# Antibody Fv design against a DUF2171 domain-containing protein

The target was a DUF2171 domain-containing protein from Actinomycetota.

Target sequence: MTADPVSWLMIEPGWIVVDKNGKRVGKVKEVLGEREADIWDGLTVSGDYVPAEDVAEIVEGRITLSR

Starting Fv, numbered sequentially along each chain: VH: QVELVQSGAEVKKPGESLKISCKGSGYTSDYYYLGWVRQAPGKGLEWMGEIFFADLDTEYSPSFQGQVTISADKSISTAYLQWSSLKASDTAMYYCARFLNWRRLPVYWGQGTLVTVSS VL: DIALTQPASVSGSPGQSITISCTGTSSDIGNDKYVSWYQQHPGKAPKLMIYEATKRVSGVSNRFSGSKSGNTASLTISGLQAEDEADYYCSSSSRIKRNVVFGGGTKLTVL

All structures were modeled, and the binding outcomes were predicted from them rather than measured.

## Round 1

Methionine in place of heavy Arg98 and leucine in place of light Tyr51 had a strongly negative predicted effect. The arginine had formed a salt bridge with target Glu34, and the framework tyrosine had rested against target Ile39. The variant could not be placed reliably, so blaming the lost charge or ring remained an inference.

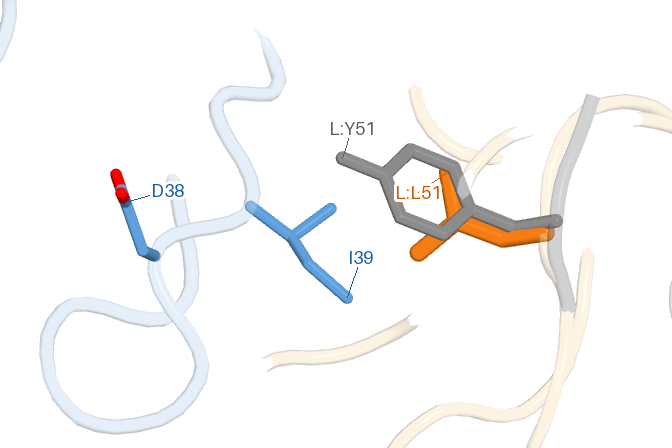
Leucine (orange) in place of light Tyr51 (gray), overlaid on the earlier pose, with target Asp38 and Ile39 (blue). In every panel, a dashed line is a polar contact in that particular model; the text goes by what most predictions agree on, which may be fewer bonds.

## Round 2

With glycine in place of heavy Trp102 and arginine in place of heavy Tyr108, the design was predicted to bind more tightly and became the baseline. In CDR-H3, glycine kept the backbone hydrogen bonds to target Asp41 and Tyr49 but gave up the ring's contacts with target Tyr49, Pro51 and Glu53. Arginine still lay against target Glu34 and added salt bridges to it and Glu36, plausibly outweighing that loss.

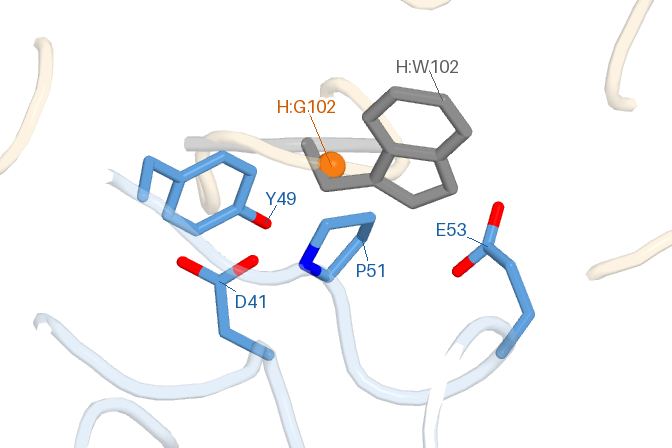
Glycine in place of heavy Trp102, with target Asp41, Tyr49, Pro51 and Glu53.

## Round 3

Valine in place of heavy Tyr31 and isoleucine in place of light Tyr51 made binding less likely, by the model. In CDR-H1, the shorter valine still touched target Leu32 and Thr44 but no longer reached Tyr49, a possible cause. Isoleucine preserved the contact with target Ile39, and new light-chain contacts with target Ala37 did not compensate.

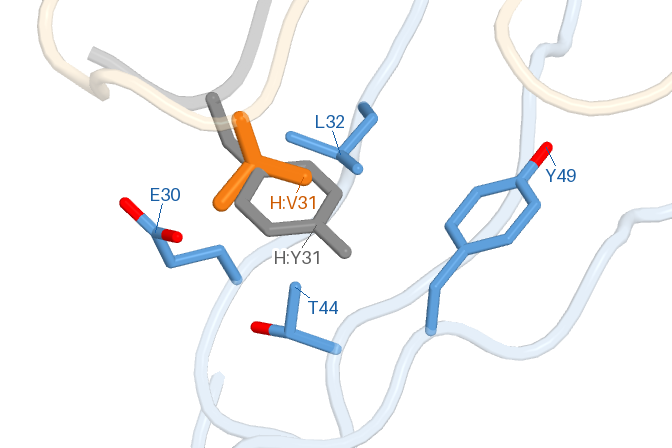
Valine in place of heavy Tyr31, with target Leu32, Thr44 and Tyr49.

## Round 4

Threonine in place of heavy Asn101, histidine in place of heavy Arg103 and tyrosine in place of heavy Arg108 left predicted binding about the same, and the baseline stood. Threonine packed against target Leu32 instead of Tyr49, and tyrosine forfeited the salt bridges. Histidine traded a hydrogen bond to target Trp40 for bonds to Asp41 and Glu53, perhaps offsetting the losses.

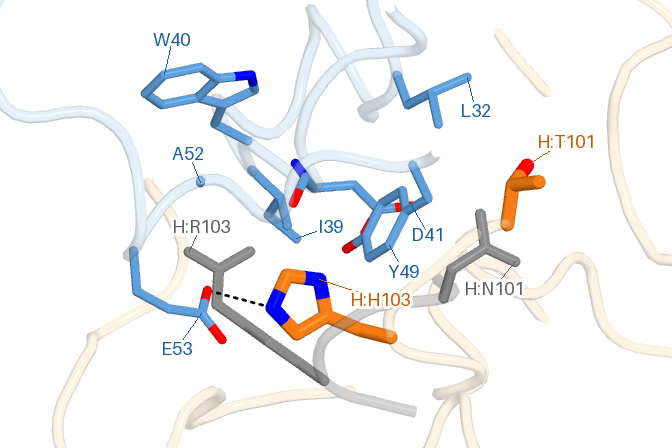
Histidine and threonine in place of heavy Arg103 and Asn101, with target Leu32, Trp40, Asp41 and Glu53.

## Round 5

Proline in place of heavy Tyr31, valine in place of heavy Leu100 and phenylalanine in place of heavy Leu105 made modeled binding far less likely. The tyrosine had covered target Leu32, Thr44 and Tyr49, and both leucines had met target Ile39. Reshaping these side chains may have spoiled the fit, but no dependable complex emerged to show how.

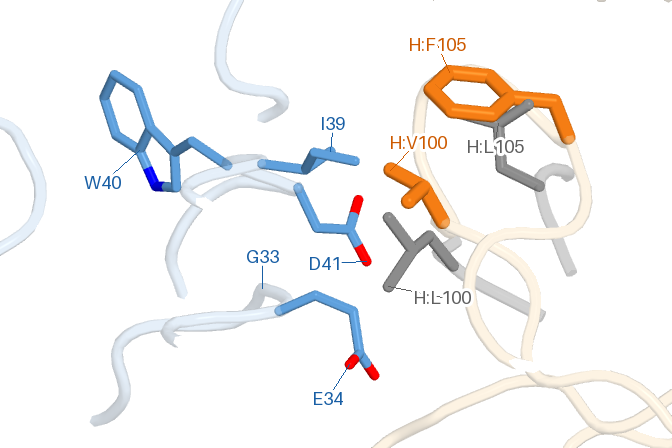
Valine and phenylalanine in place of heavy Leu100 and Leu105, with target Gly33, Ile39 and Asp41.

## Round 6

Phenylalanine in place of heavy Tyr33, valine in place of heavy Phe99 and proline in place of light Val57 had a positive predicted effect and were carried forward. Neither heavy position contacted the target steadily, before or after. Proline, in CDR-L2, stayed against target Ile39, while neighboring light Ser58 gained a backbone hydrogen bond with target Ala37. Proline may have steadied the loop, though its contribution was not isolated.

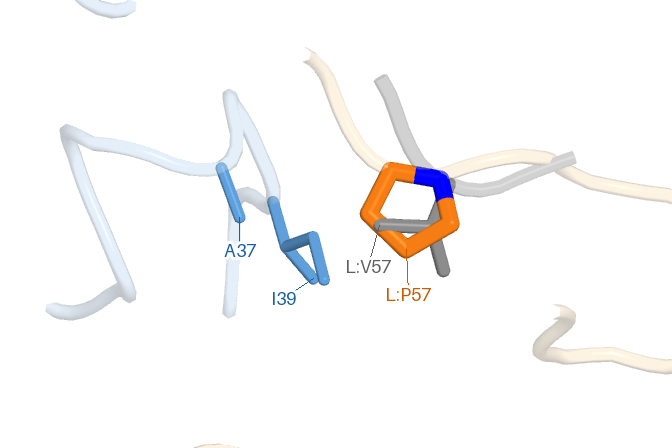
Proline in place of light Val57, with target Ala37 and Ile39.

## Round 7

Alanine in place of heavy Thr28 and serine in place of light Pro57 gave a design predicted to bind more weakly. Heavy position 28 only grazed target Glu30 either way. The small, polar serine lost proline's hydrophobic contact with target Ile39 and merely brushed Ala37, which seemed the likelier cause.

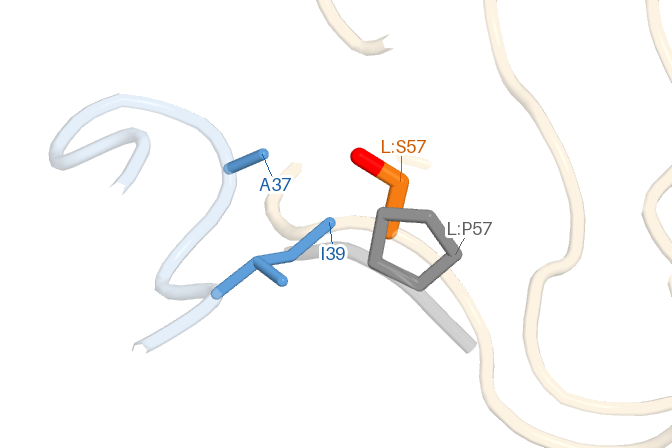
Serine in place of light Pro57, with target Ala37 and Ile39.

## Round 8

Tryptophan in place of both heavy Gly102 and light Ser58, with histidine in place of heavy Arg103, made little predicted difference and was not adopted. Heavy Trp102 recovered its contacts with target Tyr49, Pro51 and Glu53, but histidine lost the bonds to target Trp40 and Asp41, possibly canceling the gain. Light Trp58 met target Ala37 as serine had.

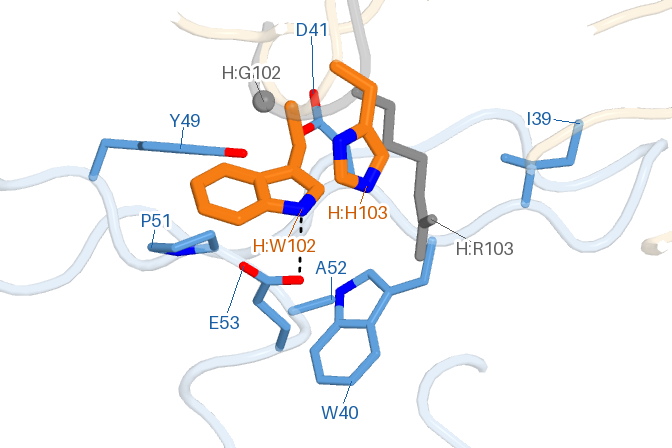
Tryptophan and histidine in place of heavy Gly102 and Arg103, with target Trp40, Asp41, Tyr49 and Pro51.

## Round 9

With glutamate in place of heavy Asp57 and valine in place of light Pro57, the predicted effect was negative. Neither acidic residue, in CDR-H2, had a lasting target contact. Valine settled against target Ala37 instead of Ile39, and heavy Arg103 lost its backbone bond to target Asp41. This again suggested that proline suited the site.

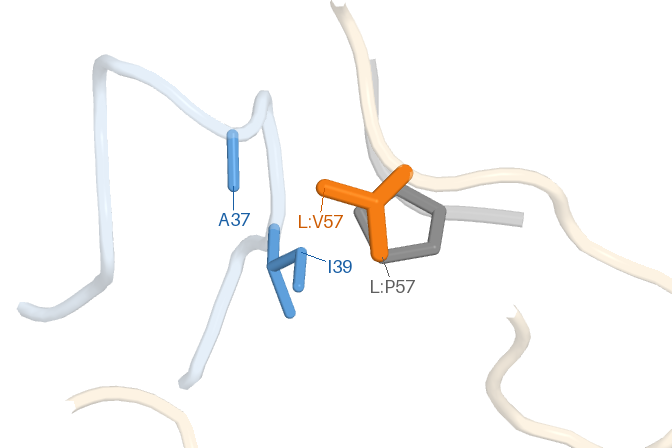
Valine in place of light Pro57, with target Ala37 and Ile39.

## Round 10

Phenylalanine in place of heavy Gly102 and serine in place of light Arg95 were about neutral in the model, so the baseline stayed. Phenylalanine retained the backbone bonds and added packing against target Tyr49, Pro51 and Glu53. Light position 95 had no persistent contact in either design. The contacts did not explain why the extra packing brought no gain.

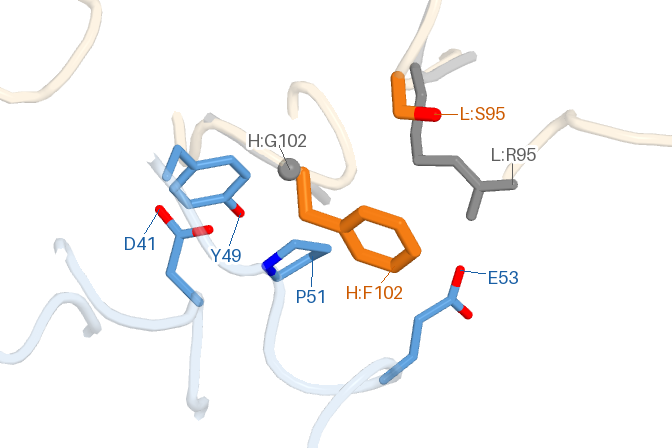
Phenylalanine and serine in place of heavy Gly102 and light Arg95, with target Tyr49, Pro51 and Glu53.

## Round 11

A design with valine in place of heavy Tyr31, tyrosine in place of heavy Arg108 and tryptophan in place of light Ser58 was predicted to bind far more weakly. Valine held target Leu32 but lost Thr44 and Tyr49, and the uncharged tyrosine lacked the salt bridges to target Glu34 and Glu36. These losses probably outweighed tryptophan's added contact with target Asp38.

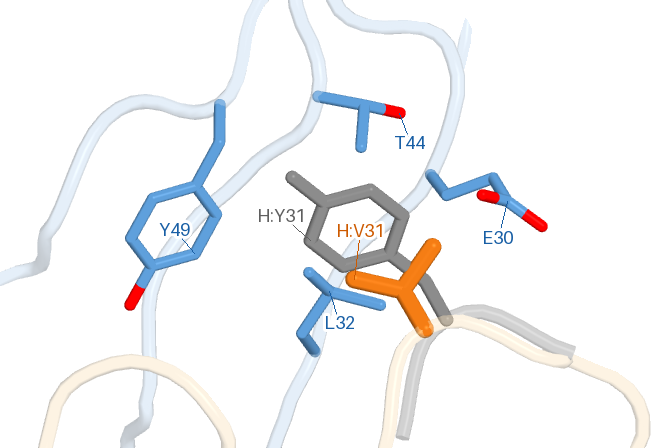
Valine in place of heavy Tyr31, with target Leu32, Thr44 and Tyr49.

## Round 12

Threonine in place of heavy Asn101, histidine in place of heavy Arg103 and alanine in place of heavy Val107 left the prediction essentially level and were set aside. Threonine reproduced asparagine's contacts, whereas histidine's hold on target Trp40 and Asp41, and alanine's on target Glu34, became marginal. New packing by heavy Leu100 against target Glu34 and Ile39 may have compensated.

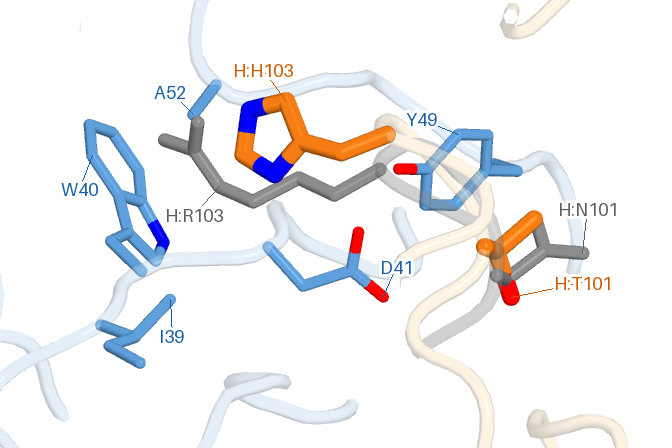
Histidine and threonine in place of heavy Arg103 and Asn101, with target Trp40, Asp41 and Tyr49.

## Round 13

Phenylalanine in place of heavy Ser29 and isoleucine in place of light Tyr51 lowered the modeled likelihood of binding. Lacking a hydroxyl, phenylalanine lost the hydrogen bond to target Glu30. Isoleucine still met target Ile39, but heavy Leu105 no longer did, and heavy Tyr31 left target Tyr49. Either replacement could have been responsible.

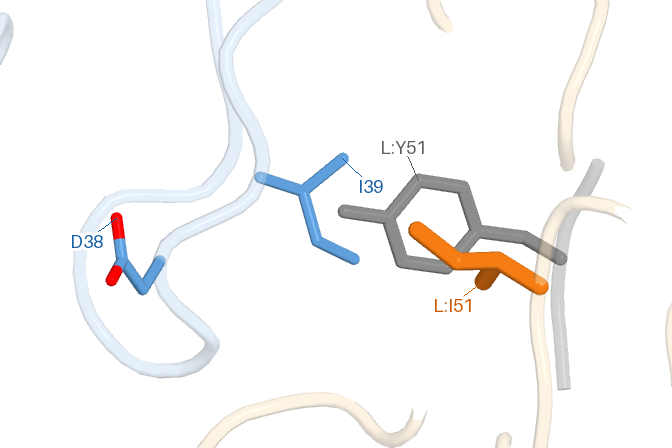
Isoleucine in place of light Tyr51, with target Asp38 and Ile39.

## Round 14

Leucine in place of heavy Phe53 and arginine in place of heavy Asn101 brought tighter predicted binding and a new baseline. Heavy position 53 remained without a stable contact. Arginine kept the backbone bond to target Asp41 and the packing against Tyr49, while heavy Leu100 regained target Ile39. Positive charge may have suited the acidic surface, although no new salt bridge appeared.

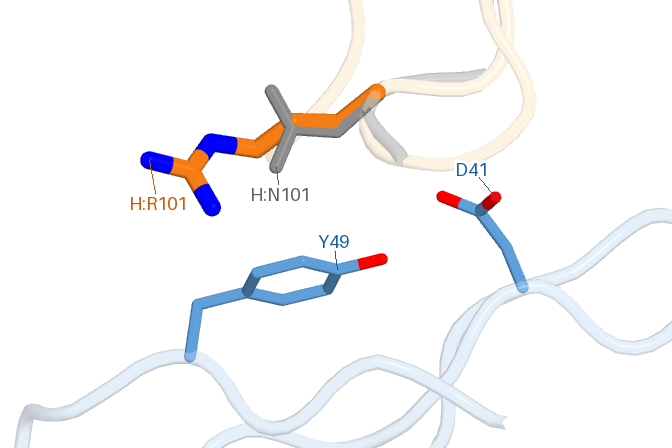
Arginine in place of heavy Asn101, with target Asp41 and Tyr49.

## Round 15

For threonine in place of heavy Arg101 and tyrosine in place of heavy Arg108, the predicted effect was sharply negative. Threonine kept the backbone bond to target Asp41 but lost Tyr49, and tyrosine gave up the salt bridges to target Glu34 and Glu36. Removing positive charge probably hurt, and unlike in round 4, no new hydrogen bonds offset it.

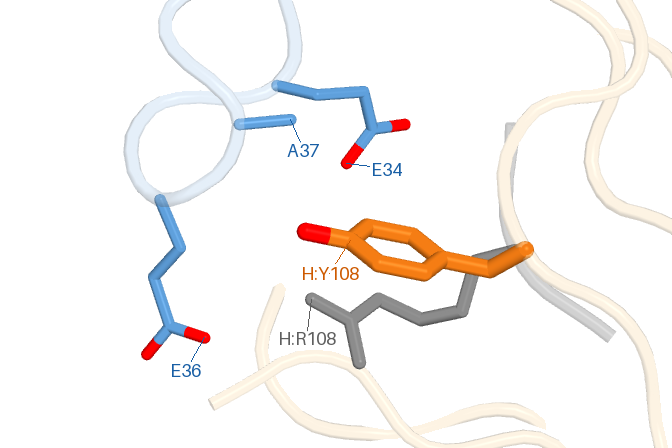
Tyrosine in place of heavy Arg108, with target Glu34 and Glu36.

## Round 16

Phenylalanine in place of heavy Arg101 and tryptophan in place of heavy Gly102 made binding more likely, by the model, and both entered the baseline. Both rings lay against target Tyr49, and tryptophan also reached target Pro51. This joint aromatic packing apparently outweighed the loss of backbone bonds from heavy 101 to target Asp41 and heavy 102 to target Tyr49, and of a salt bridge from light Arg95 to target Glu53.

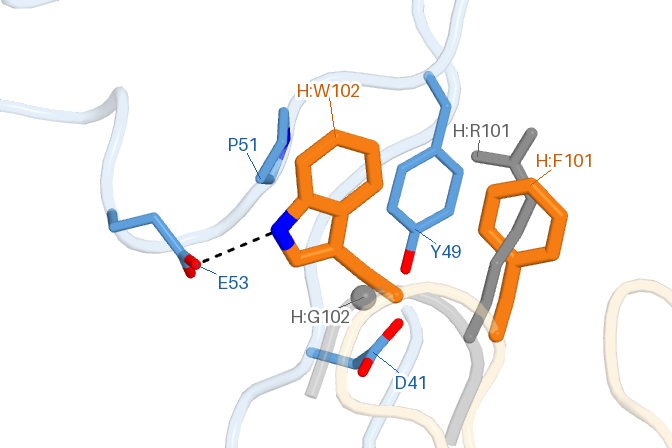
Tryptophan and phenylalanine in place of heavy Gly102 and Arg101, with target Asp41, Tyr49 and Pro51.

## Round 17

Leucine in place of heavy Phe101 and tryptophan in place of heavy Arg103 weakened predicted binding. Leucine still touched target Tyr49 and restored a backbone bond to Asp41. Tryptophan exchanged arginine's hydrogen bonds for packing against target Ile39 and Trp40. Heavy Tyr31 and Trp102 both lost target Tyr49, suggesting a disturbed aromatic cluster.

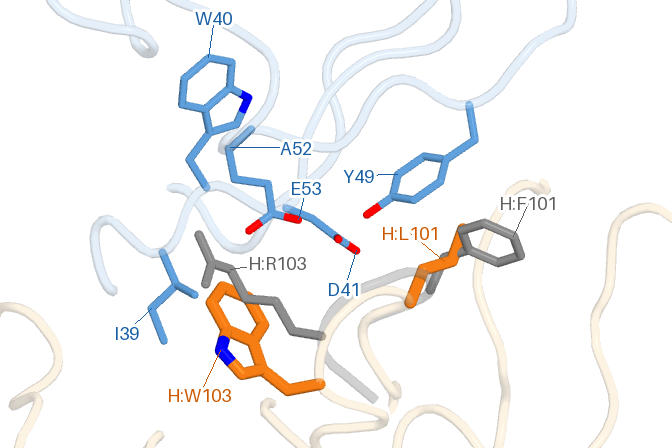
Tryptophan and leucine in place of heavy Arg103 and Phe101, with target Ile39, Trp40, Asp41 and Tyr49.

## Round 18

With serine in place of heavy Asp30 and tyrosine in place of heavy Arg98, predicted binding hardly moved, and the baseline was retained. Serine removed a negative charge near target Glu30. Tyrosine kept the hydrogen bond to the backbone of target Gly33 but lost the salt bridge to Glu34, so relieved repulsion and lost attraction may have balanced.

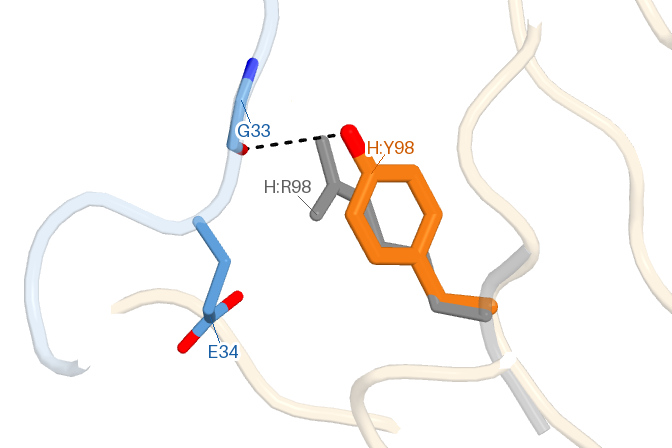
Tyrosine in place of heavy Arg98, with target Gly33 and Glu34.

## The resulting design

The round 16 design was the best overall, predicted to bind far more tightly than the start. Its new residues were heavy Phe33, Leu53, Val99, Phe101 and Arg108, and light Pro57.

Final sequence: VH: QVELVQSGAEVKKPGESLKISCKGSGYTSDYYFLGWVRQAPGKGLEWMGEIFLADLDTEYSPSFQGQVTISADKSISTAYLQWSSLKASDTAMYYCARVLFWRRLPVRWGQGTLVTVSS VL: DIALTQPASVSGSPGQSITISCTGTSSDIGNDKYVSWYQQHPGKAPKLMIYEATKRPSGVSNRFSGSKSGNTASLTISGLQAEDEADYYCSSSSRIKRNVVFGGGTKLTVL

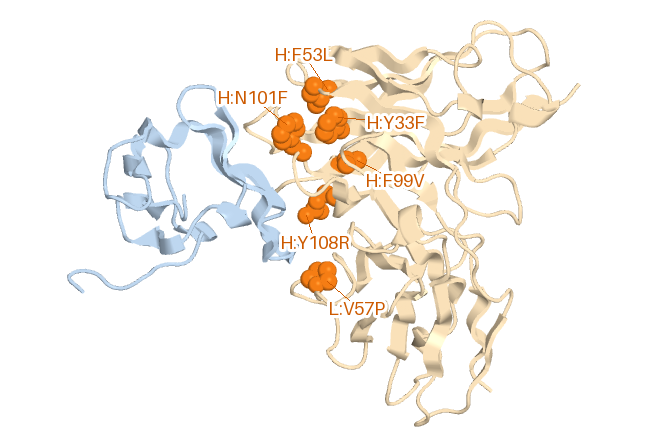
The final complex, with the target pale blue, the binder pale orange and side chains that differ from the start as orange spheres.

## What this target wants from a binder

Replacements always came in groups, so preferences at single positions were inferred. The predictions favored aromatic side chains around target Tyr49, supplied by heavy Tyr31, Phe101 and Trp102, although adding a ring at heavy 102 did not always help. They also favored heavy Arg108 beside target Glu34 and Glu36, and hydrophobic packing against target Ile39 from heavy Leu105 and light Tyr51 and Pro57. Backbone hydrogen bonds tied CDR-H3 to target Asp41.

Designs fared worse whenever they replaced heavy Tyr31, light Tyr51 or light Pro57, and usually when they lost heavy Arg108. The predictions therefore argued against shrinking those tyrosines, giving up the proline or withdrawing positive charge from the target's Glu34 and Glu36 patch.